Substitutions in a nanobody against a bacterial DUF7660 protein

A tryptophan projects from a helix in the middle of the binding site on this target, a bacterial DUF7660 domain-containing protein. The binder is a nanobody with three binding loops, CDR1 to CDR3. All structures and binding outcomes here are computed, not measured.

Target sequence: MDLHEQINLVDSNKKLAEFVEALQNDLLSNPEDWENTRLDLFLEAMAAWVHSMENVYKNTGGEFPNQPSWKMIADILYAAKGYE

Starting nanobody: QVQLQESGGGLVQPGGSLRLSCAASGFKLEFHIMSWVRQAPGEGREWVSAIFVGDGNTYYADSVKGRFTIARDNVKNTLYLLMDSLKSDDTAVYYCARDQNSRSSYSQAYIWGQGTQVTVSS

Backbone model:
Amino acid sequence: MDLHEQINLVDSNKKLAEFVEALQNDLLSNPEDWENTRLDLFLEAMAAWVHSMENVYKNTGGEFPNQPSWKMIADILYAAKGYE
Amino acid sequence: QVQLQESGGGLVQPGGSLRLSCAASGFKLEFHIMSWVRQAPGEGREWVSAIFVGDGNTYYADSVKGRFTIARDNVKNTLYLLMDSLKSDDTAVYYCARDQNSRSSYSQAYIWGQGTQVTVSS
């Protein structure tokens, strides 16, 4: 199952762990598809994406959640793969 | 260089349907929160829809909920807005948008395409 499909199934800690394992395997198997292969770049991208995510709720009239869902954590991790 | 190119607009009758496309180059859509924004003549910009990473989270303004669907094709690197049950109030130039934030820089500015005109008129 592709990462972009699997991410939508992440609704528990077990599903998040499975997604993180799939993400690791993707890095090992397809490093050329990653922008952020070093840990420092990955963390930098993650921070930048997390800073930007609130804007979608403001712009669309949604309410920014007080607590992250399991899916939101997966979104953050997935974005850090390719966010530049 | 990052570019967005919208297409698919046109003239339709009330109740009609259109599919807008936004071809992206210089970055991969799937790792960014992407939005559709519209602007009617003499008005400010209205954020009508957004899609998060993956094929999951989508958001819609109340004015378009149930009528518009945002979608993404990661292979073609193209964003879509499927518009059904169009009303005269939907007449606007439609833009796709990406934030200008980057790994090394935080900004509230956006990258926009040139826009595509949608006109709903009998």
């Amino acid at each position: 199952m592709d990462l972009h499909e699997q991410i939508n199934l992440v609704d528990s800690n077990k599903k998040l762990a499975e997604f993180v394992e799939a993400l690791q395997n993707d890095l090992l198997s397809n490093p050329e598809d990653w922008e952020n292969t070093r840990l420092d770049l990955f963390l930098e991208a993650m921070a930048a994406w997390v800073h930007s995510m609130e804007n979608v709720y403001k712009n669309t009239g949604g309410e920014f959640p007080n607590q992250p869902s399991w899916k939101m954590i997966a979104d953050i991790l997935y974005a850090a793969k390719g966010y530049e | 260089q990052v570019q967005l190119q919208e297409s698919g607009g046109g003239l339709v009758q009330p109740g009609g349907s259109l599919r807008l496309s936004c071809a992206a180059s210089g970055f991969k859509l799937e790792f960014h929160i992407m939005s559709w924004v519209r602007q009617a003549p003499g008005e400010g910009r209205e954020w009508v829809s957004a899609i998060f990473v993956g094929d999951g989270n989508t958001y819609y303004a109340d004015s378009v909920k149930g009528r518009f669907t945002i979608a993404r094709d990661n292979v073609k690197n193209t964003l879509y807005l499927l518009m059904d049950s169009l009303k005269s109030d939907d007449t606007a130039v439609y833009y796709c948008a990406r934030d200008q934030n980057s790994r090394s820089s935080y900004s509230q500015a956006y990258i926009w395409g040139q826009g595509t005109q949608v006109t709903v008129s009998s």

Numbering runs sequentially along each chain, without an antibody scheme. Every substitution is in the nanobody, and each variant is compared with the template, the best design so far.

Q: In CDR1, Phe31 rests against target Tyr78, Lys81 and Gly82. Sort Phe31→Trp by prediction: stronger binder, weaker binder, or no change.

A: Weaker binder, as predicted, so the template stands. No reliable complex emerges, but the larger indole may fit poorly at this helix end.

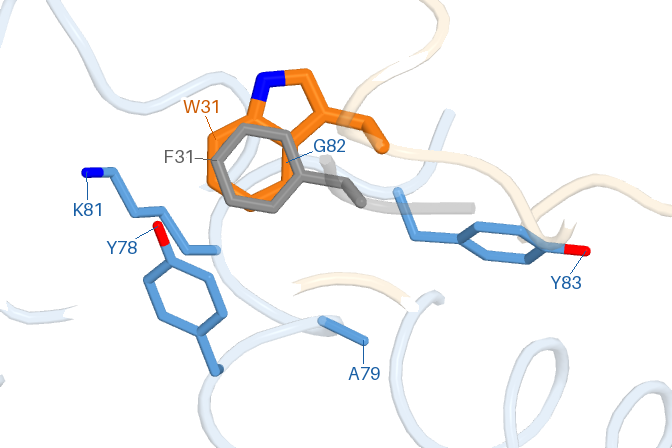
Phe31→Trp near target Tyr78, Lys81 and Gly82, with the old side chain gray, the new one orange and target residues blue. These views use one predicted model apiece and draw its polar contacts as dashes; the text follows the consensus of the predictions, so the two can differ.

Q: Phe31→Ser replaces the same ring beside target Tyr78. Categorise it: affinity-enhancing, affinity-reducing, or affinity-neutral.

A: Strongly affinity-reducing in the model, with no dependable placement. A small polar serine probably leaves the ring's nonpolar patch uncovered.

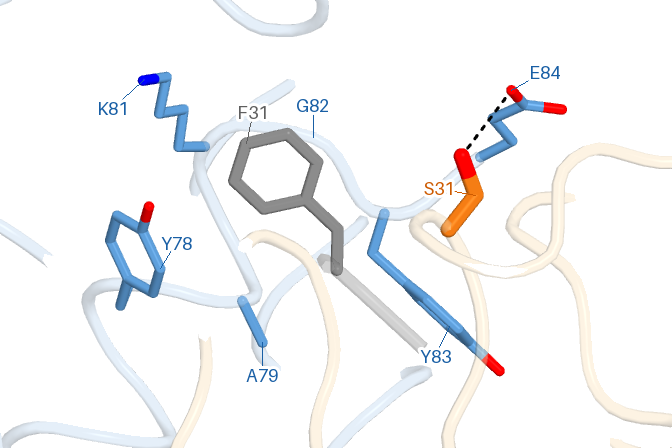
Phe31→Ser with target Tyr78, Lys81 and Gly82.

Q: Phe31→Val puts a branched side chain where the ring meets target Tyr78, Lys81 and Gly82. Does it favour binding or disfavour it?

A: It heavily disfavours predicted binding. Its contacts are uncertain, though valine plausibly lacks the ring's reach and flat face.

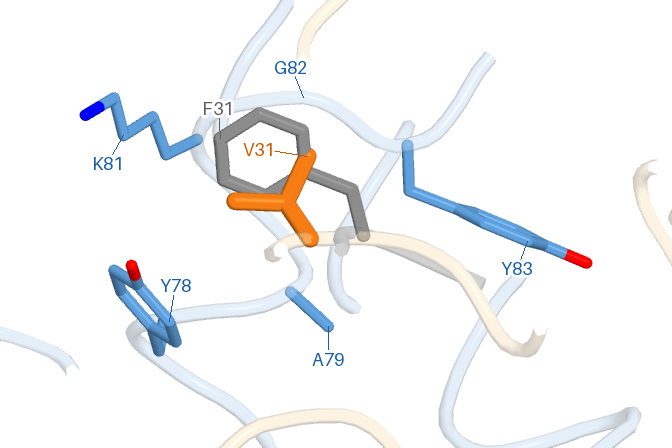
Phe31→Val with target Tyr78, Lys81 and Gly82.

Q: Phe31→Val now comes with Phe52→Arg, Gly54→Asp and Ser102→Asp. In CDR2, Phe52 contacts target Trp49 and Val56, and Gly54 grazes target His4 and Ile7; in CDR3, Ser102 skims target Ala48, Tyr83 and Glu84. Is binding preserved, improved, or reduced?

A: Greatly reduced, by prediction, and the complex is unresolved. Phe31→Val causes a large loss alone, so the three new charges cannot be judged.

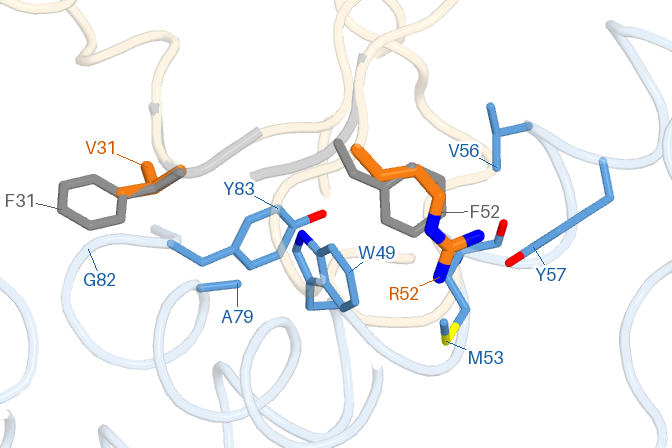
Phe31→Val and Phe52→Arg laid onto the template's pose, near target Trp49, Val56 and Gly82.

Q: Asp99 in CDR3 hydrogen-bonds to target Tyr83. Summarise the binding consequence of Asp99→Arg.

A: Essentially unaltered predicted binding, and Asp99 stays. Arginine lies against target Ser52 instead. The backbone of binder Phe31 gains a hydrogen bond to target Trp49, while binder Tyr110 loses one to target Asn59, changes that may cancel.

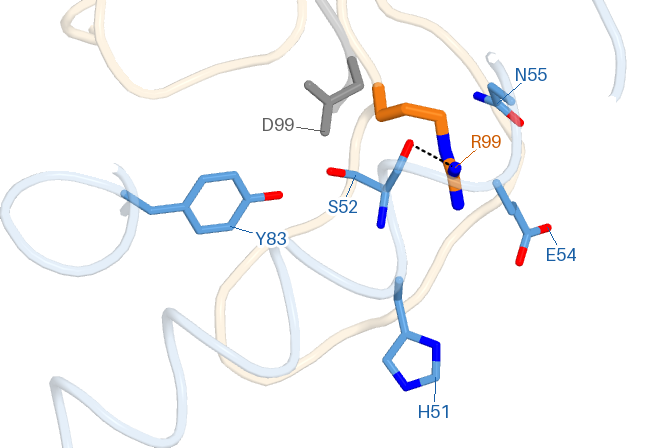
Asp99→Arg with target Ser52, Asn55 and Tyr83.

Q: Arg103 in CDR3 touches target Leu41, Glu44 and Ala45, hydrogen-bonds to target Asn36, and pairs backbones with target Glu84. Is Arg103→Lys a stronger binder, a weaker binder, or no change?

A: No real change is predicted. Lysine retains only the contact with target Glu44, suggesting that the others contribute little.

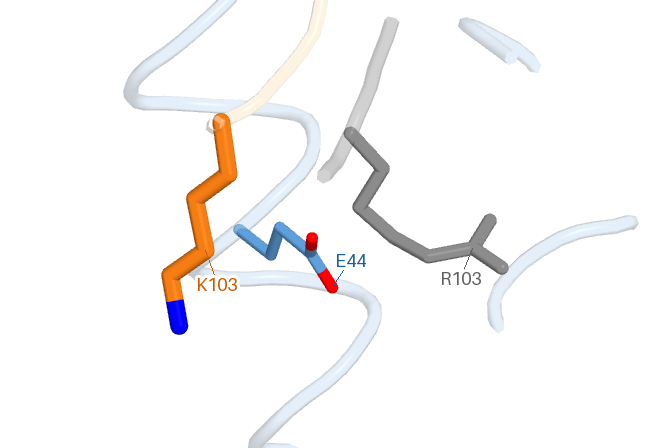
Arg103→Lys beside target Glu44, with the old binder laid onto the new pose.

Q: Binder His32 touches target Tyr83, and binder Asn101 meets target Ser52 and Tyr83. Categorise His32→Leu, Gly54→Val, Asn101→Ile and Arg103→Tyr together: affinity-enhancing, affinity-reducing, or affinity-neutral.

A: Sharply affinity-reducing in the model. Without a trustworthy structure or separate variants, the loss cannot be assigned to any one substitution.

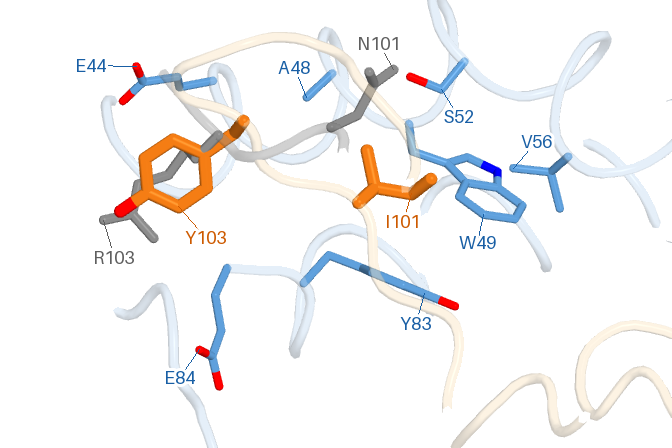
Arg103→Tyr and Asn101→Ile with target Glu44, Ala48, Ser52 and Tyr83.

Q: Binder Glu30, Tyr59 and Tyr110 hydrogen-bond to target Tyr78, Tyr57 and Asn59 respectively, and binder Phe52 adjoins target Trp49. Does combining Glu30→Gly, Phe52→Tyr, Tyr59→Trp and Tyr110→Trp favour binding or disfavour it?

A: It disfavours computed binding and leaves the pose uncertain. Lost hydrogen bonds or added bulk could each be responsible.

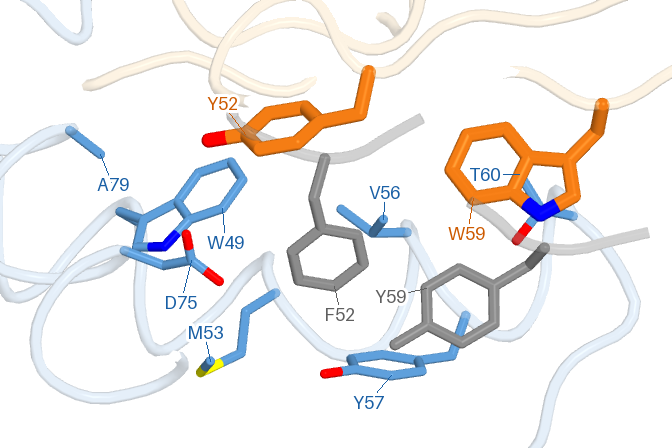
Phe52→Tyr and Tyr59→Trp with target Trp49, Val56, Tyr57 and Thr60.

Q: Tyr106 in CDR3 leans on target Ala48 and His51. Is binding preserved, improved, or reduced following Tyr106→Gly?

A: Roughly preserved, by prediction. Glycine makes no lasting contact, so this ring appears dispensable, though the template keeps it.

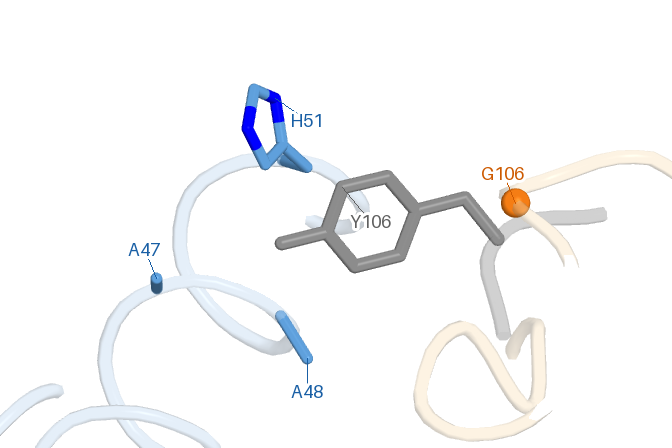
Tyr106→Gly with target Ala47, Ala48 and His51.

Q: Phe31→Leu swaps the ring against target Tyr78, Lys81 and Gly82 for a sizeable aliphatic group. Summarise the binding consequence.

A: Much reduced predicted binding, with no settled complex. Alongside serine, valine and the milder loss with tryptophan, this suggests a need for an aromatic face of phenylalanine's size.

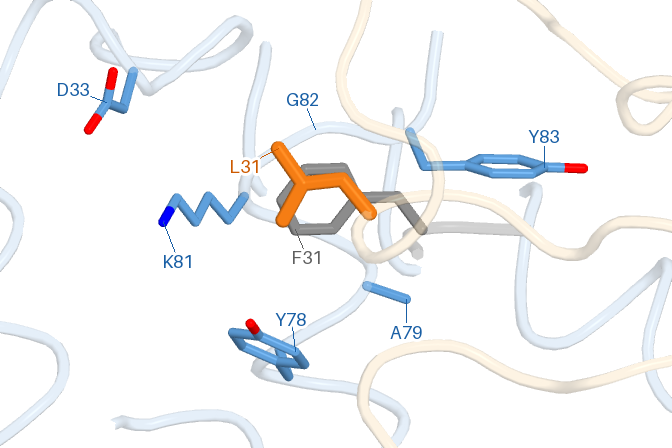
Phe31→Leu with target Tyr78, Lys81 and Gly82.

Q: Arg103→Asn shortens the side chain that reaches target Asn36, Leu41, Glu44 and Ala45. Which bin fits: stronger binder, weaker binder, or no change?

A: No appreciable change in the model. Asparagine holds no steady contact, and binder Tyr106 leaves target His51. Neither length nor charge seems essential at this position.

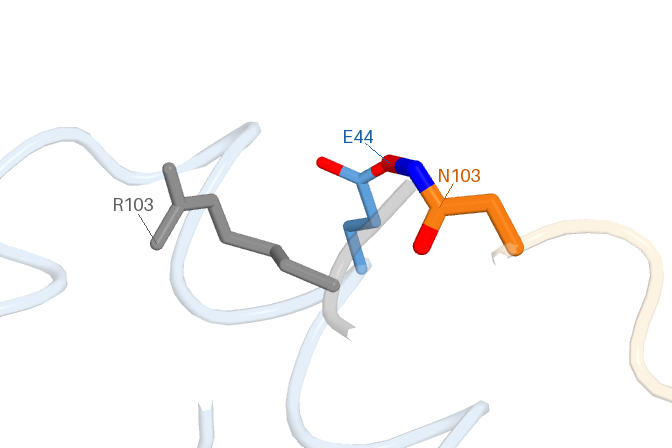
Arg103→Asn near target Glu44, with the old binder laid onto the new pose.

Q: Binder Ile33 contacts target Trp49, Met53 and Val56; binder Val53 contacts target Trp49, Asp75, Tyr78 and Ala79; binder Asn57 hydrogen-bonds to target Asp75. Categorise the joint effect on affinity of Ile33→Phe, Val53→Lys, Asn57→Asp and Arg103→Tyr.

A: Severely affinity-reducing, by prediction, and no credible pose results. Crowding, a buried lysine or repulsion from target Asp75 might contribute, but none is isolated.

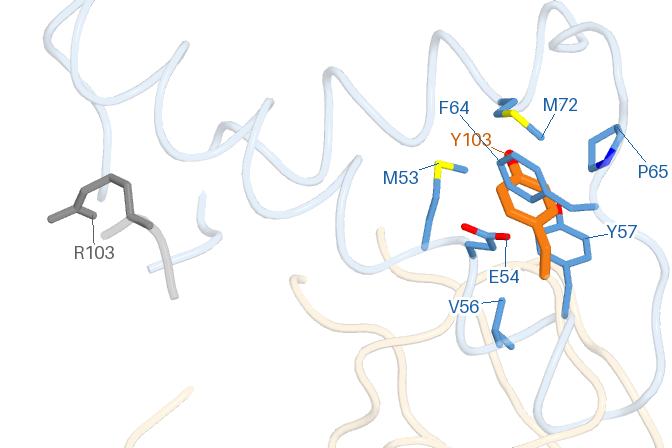
Arg103→Tyr in the variant laid onto the template's pose, with target Met53, Val56, Tyr57 and Phe64.

Q: Tyr59 in CDR2 lies against target Tyr57 and Thr60, hydrogen-bonding to the former. Does Tyr59→Phe favour binding or disfavour it?

A: Neither, the model suggests. Phenylalanine touches both residues and target Val56, so the hydroxyl appears unnecessary.

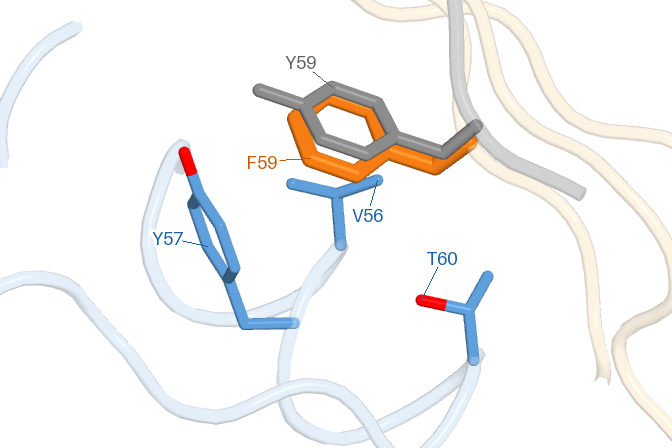
Tyr59→Phe with target Val56, Tyr57 and Thr60.

Q: Tyr110 in CDR3 hydrogen-bonds to target Asn59. Is binding preserved, improved, or reduced following Tyr110→Gln?

A: Predicted binding is about preserved. Glutamine keeps the bond, probably standing in for the hydroxyl. New contacts from binder Trp47 to target Thr60 and binder Ser107 to target Asn55 bring no evident benefit.

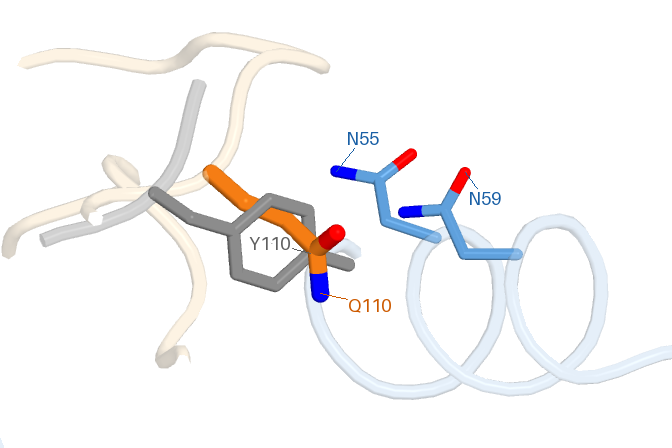
Tyr110→Gln with target Asn55 and Asn59.

Q: His32 in CDR1 sits against target Tyr83. Summarise the binding consequence of His32→Tyr.

A: Largely unaltered computed binding, so the starting design remains the template. Tyrosine keeps that contact and hydrogen-bonds to the backbone of target Glu84. Gains may be offset by losses elsewhere, including binder Ile33 leaving target Met53.

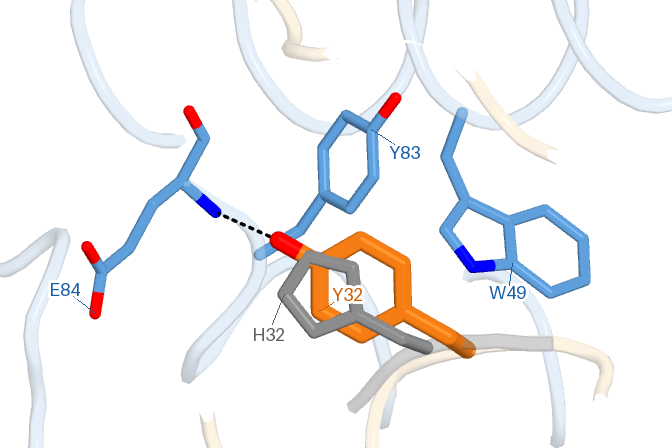
His32→Tyr with target Trp49, Tyr83 and Glu84.

Q: Asn101 in CDR3 touches target Ser52, and its backbone hydrogen-bonds to target Tyr83. Sort Asn101→Tyr: stronger binder, weaker binder, or no change.

A: Stronger binder, by prediction, and this becomes the template. The ring covers target Ala48 and His51, taking over the latter from binder Tyr106, while binder Gln108 gains hydrogen bonds to target Ser52 and Asn55. Fuller coverage of this helix is the likely reason.

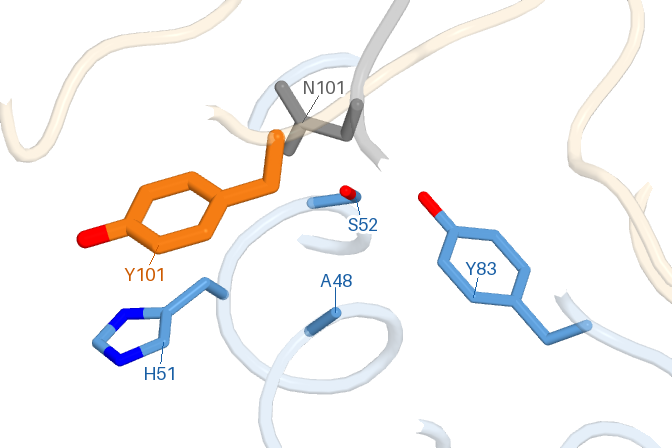
Asn101→Tyr with target Ala48, His51, Ser52 and Tyr83.

Q: In this template, binder Phe52 contacts target Trp49, Met53 and Val56. Categorise Phe52→Ile: affinity-enhancing, affinity-reducing, or affinity-neutral.

A: Strongly affinity-enhancing in the model, and it is carried forward. Isoleucine touches only target Trp49, so its own contacts do not explain the gain. A smaller side chain may let the loops settle, since binder Asp55 now hydrogen-bonds to target His4, despite nearing target Glu5, and binder His32 bonds to the backbone of target Glu84.

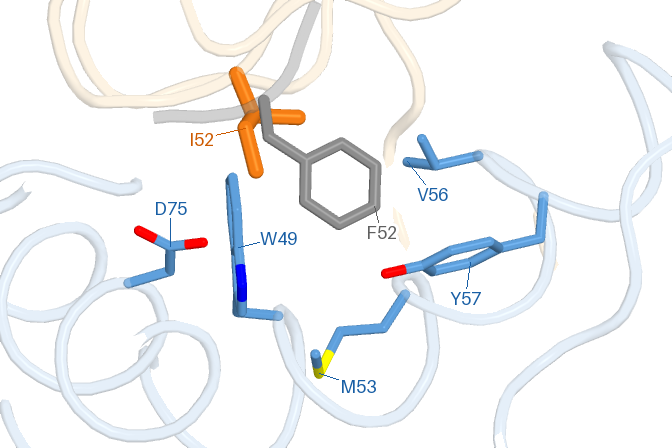
Phe52→Ile with target Trp49, Met53 and Val56.

Q: Binder Phe27 brushes target Glu84, and binder Gly54 grazes target His4, Ile7 and Tyr78. Binder Asp55 hydrogen-bonds to target His4 and Asn8, and binder Asn57 to target Asp75. Does combining Phe27→Asp, Gly54→Phe, Asp55→Ser and Asn57→Ser favour binding or disfavour it?

A: It favours predicted binding, and all four enter the template. The new phenylalanine nestles among target Ile7, Trp49, Asp75, Tyr78 and Ala79, both serines hydrogen-bond to target Lys71, and binder Arg98 forms a salt bridge with target Glu84. These gains may outweigh placing the new aspartate near target Glu35 and Glu84, but no single substitution can take the credit.

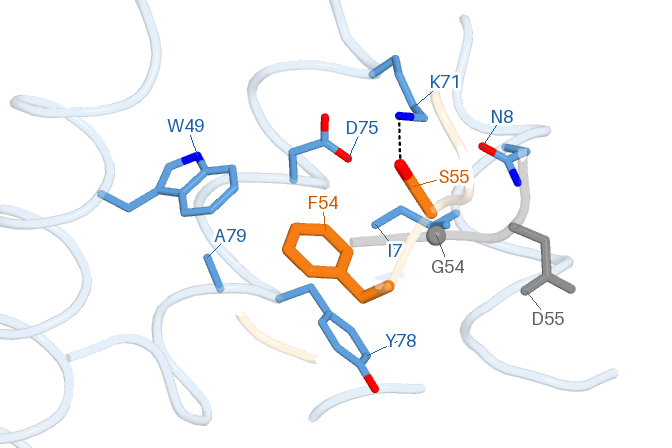
Asp55→Ser and Gly54→Phe with target Ile7, Asn8, Trp49, Lys71 and Tyr78.

Q: Binder Ser55 hydrogen-bonds to target Lys71 and, through its backbone, to target Asn8. Is binding preserved, improved, or reduced following Ser55→Gly?

A: Reduced, by prediction, so serine stays. Both bonds disappear, and binder Phe54 trades target Trp49 and Asp75 for target Leu3 and His4. Serine probably helps hold the loop and its ring in place.

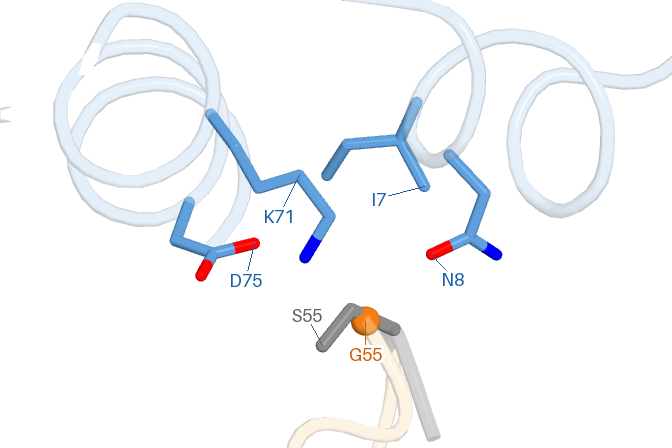
Ser55→Gly with target Ile7, Asn8, Lys71 and Asp75.

The best design overall carries Phe27→Asp, Phe52→Ile, Gly54→Phe, Asp55→Ser, Asn57→Ser and Asn101→Tyr. It is predicted to bind far better than the start, with a confidently modelled interface.

Final nanobody: QVQLQESGGGLVQPGGSLRLSCAASGDKLEFHIMSWVRQAPGEGREWVSAIIVFSGSTYYADSVKGRFTIARDNVKNTLYLLMDSLKSDDTAVYYCARDQYSRSSYSQAYIWGQGTQVTVSS

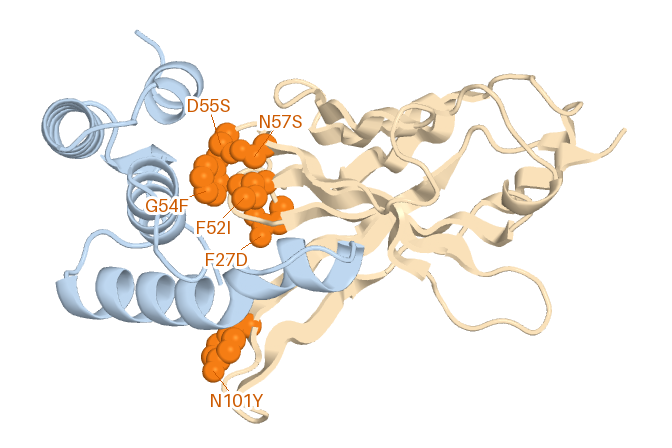
The whole final complex, with the target pale blue, the binder pale orange and side chains that differ from the start as orange spheres.

The predictions favour a binder with closely fitted nonpolar side chains around target Trp49 and Tyr78. On the nanobody, that means phenylalanine at 31 and isoleucine in preference to phenylalanine at 52, with Ile33 alongside. Binder Phe54 fills the adjoining space, though its support comes only from a combined variant. The predictions also favour serine at binder position 55, bonding to target Asn8 and Lys71, and tyrosine at binder position 101, covering target Ala48 and His51.

Binder positions 32, 59, 99, 103, 106 and 110 tolerate the single substitutions tried on the starting design, even where contacts vanish. The changes to avoid, on these predictions, are a smaller, aliphatic or bulkier residue at binder position 31 and glycine at 55. New charges beside target Trp49 also merit caution, although they appear only in combined variants.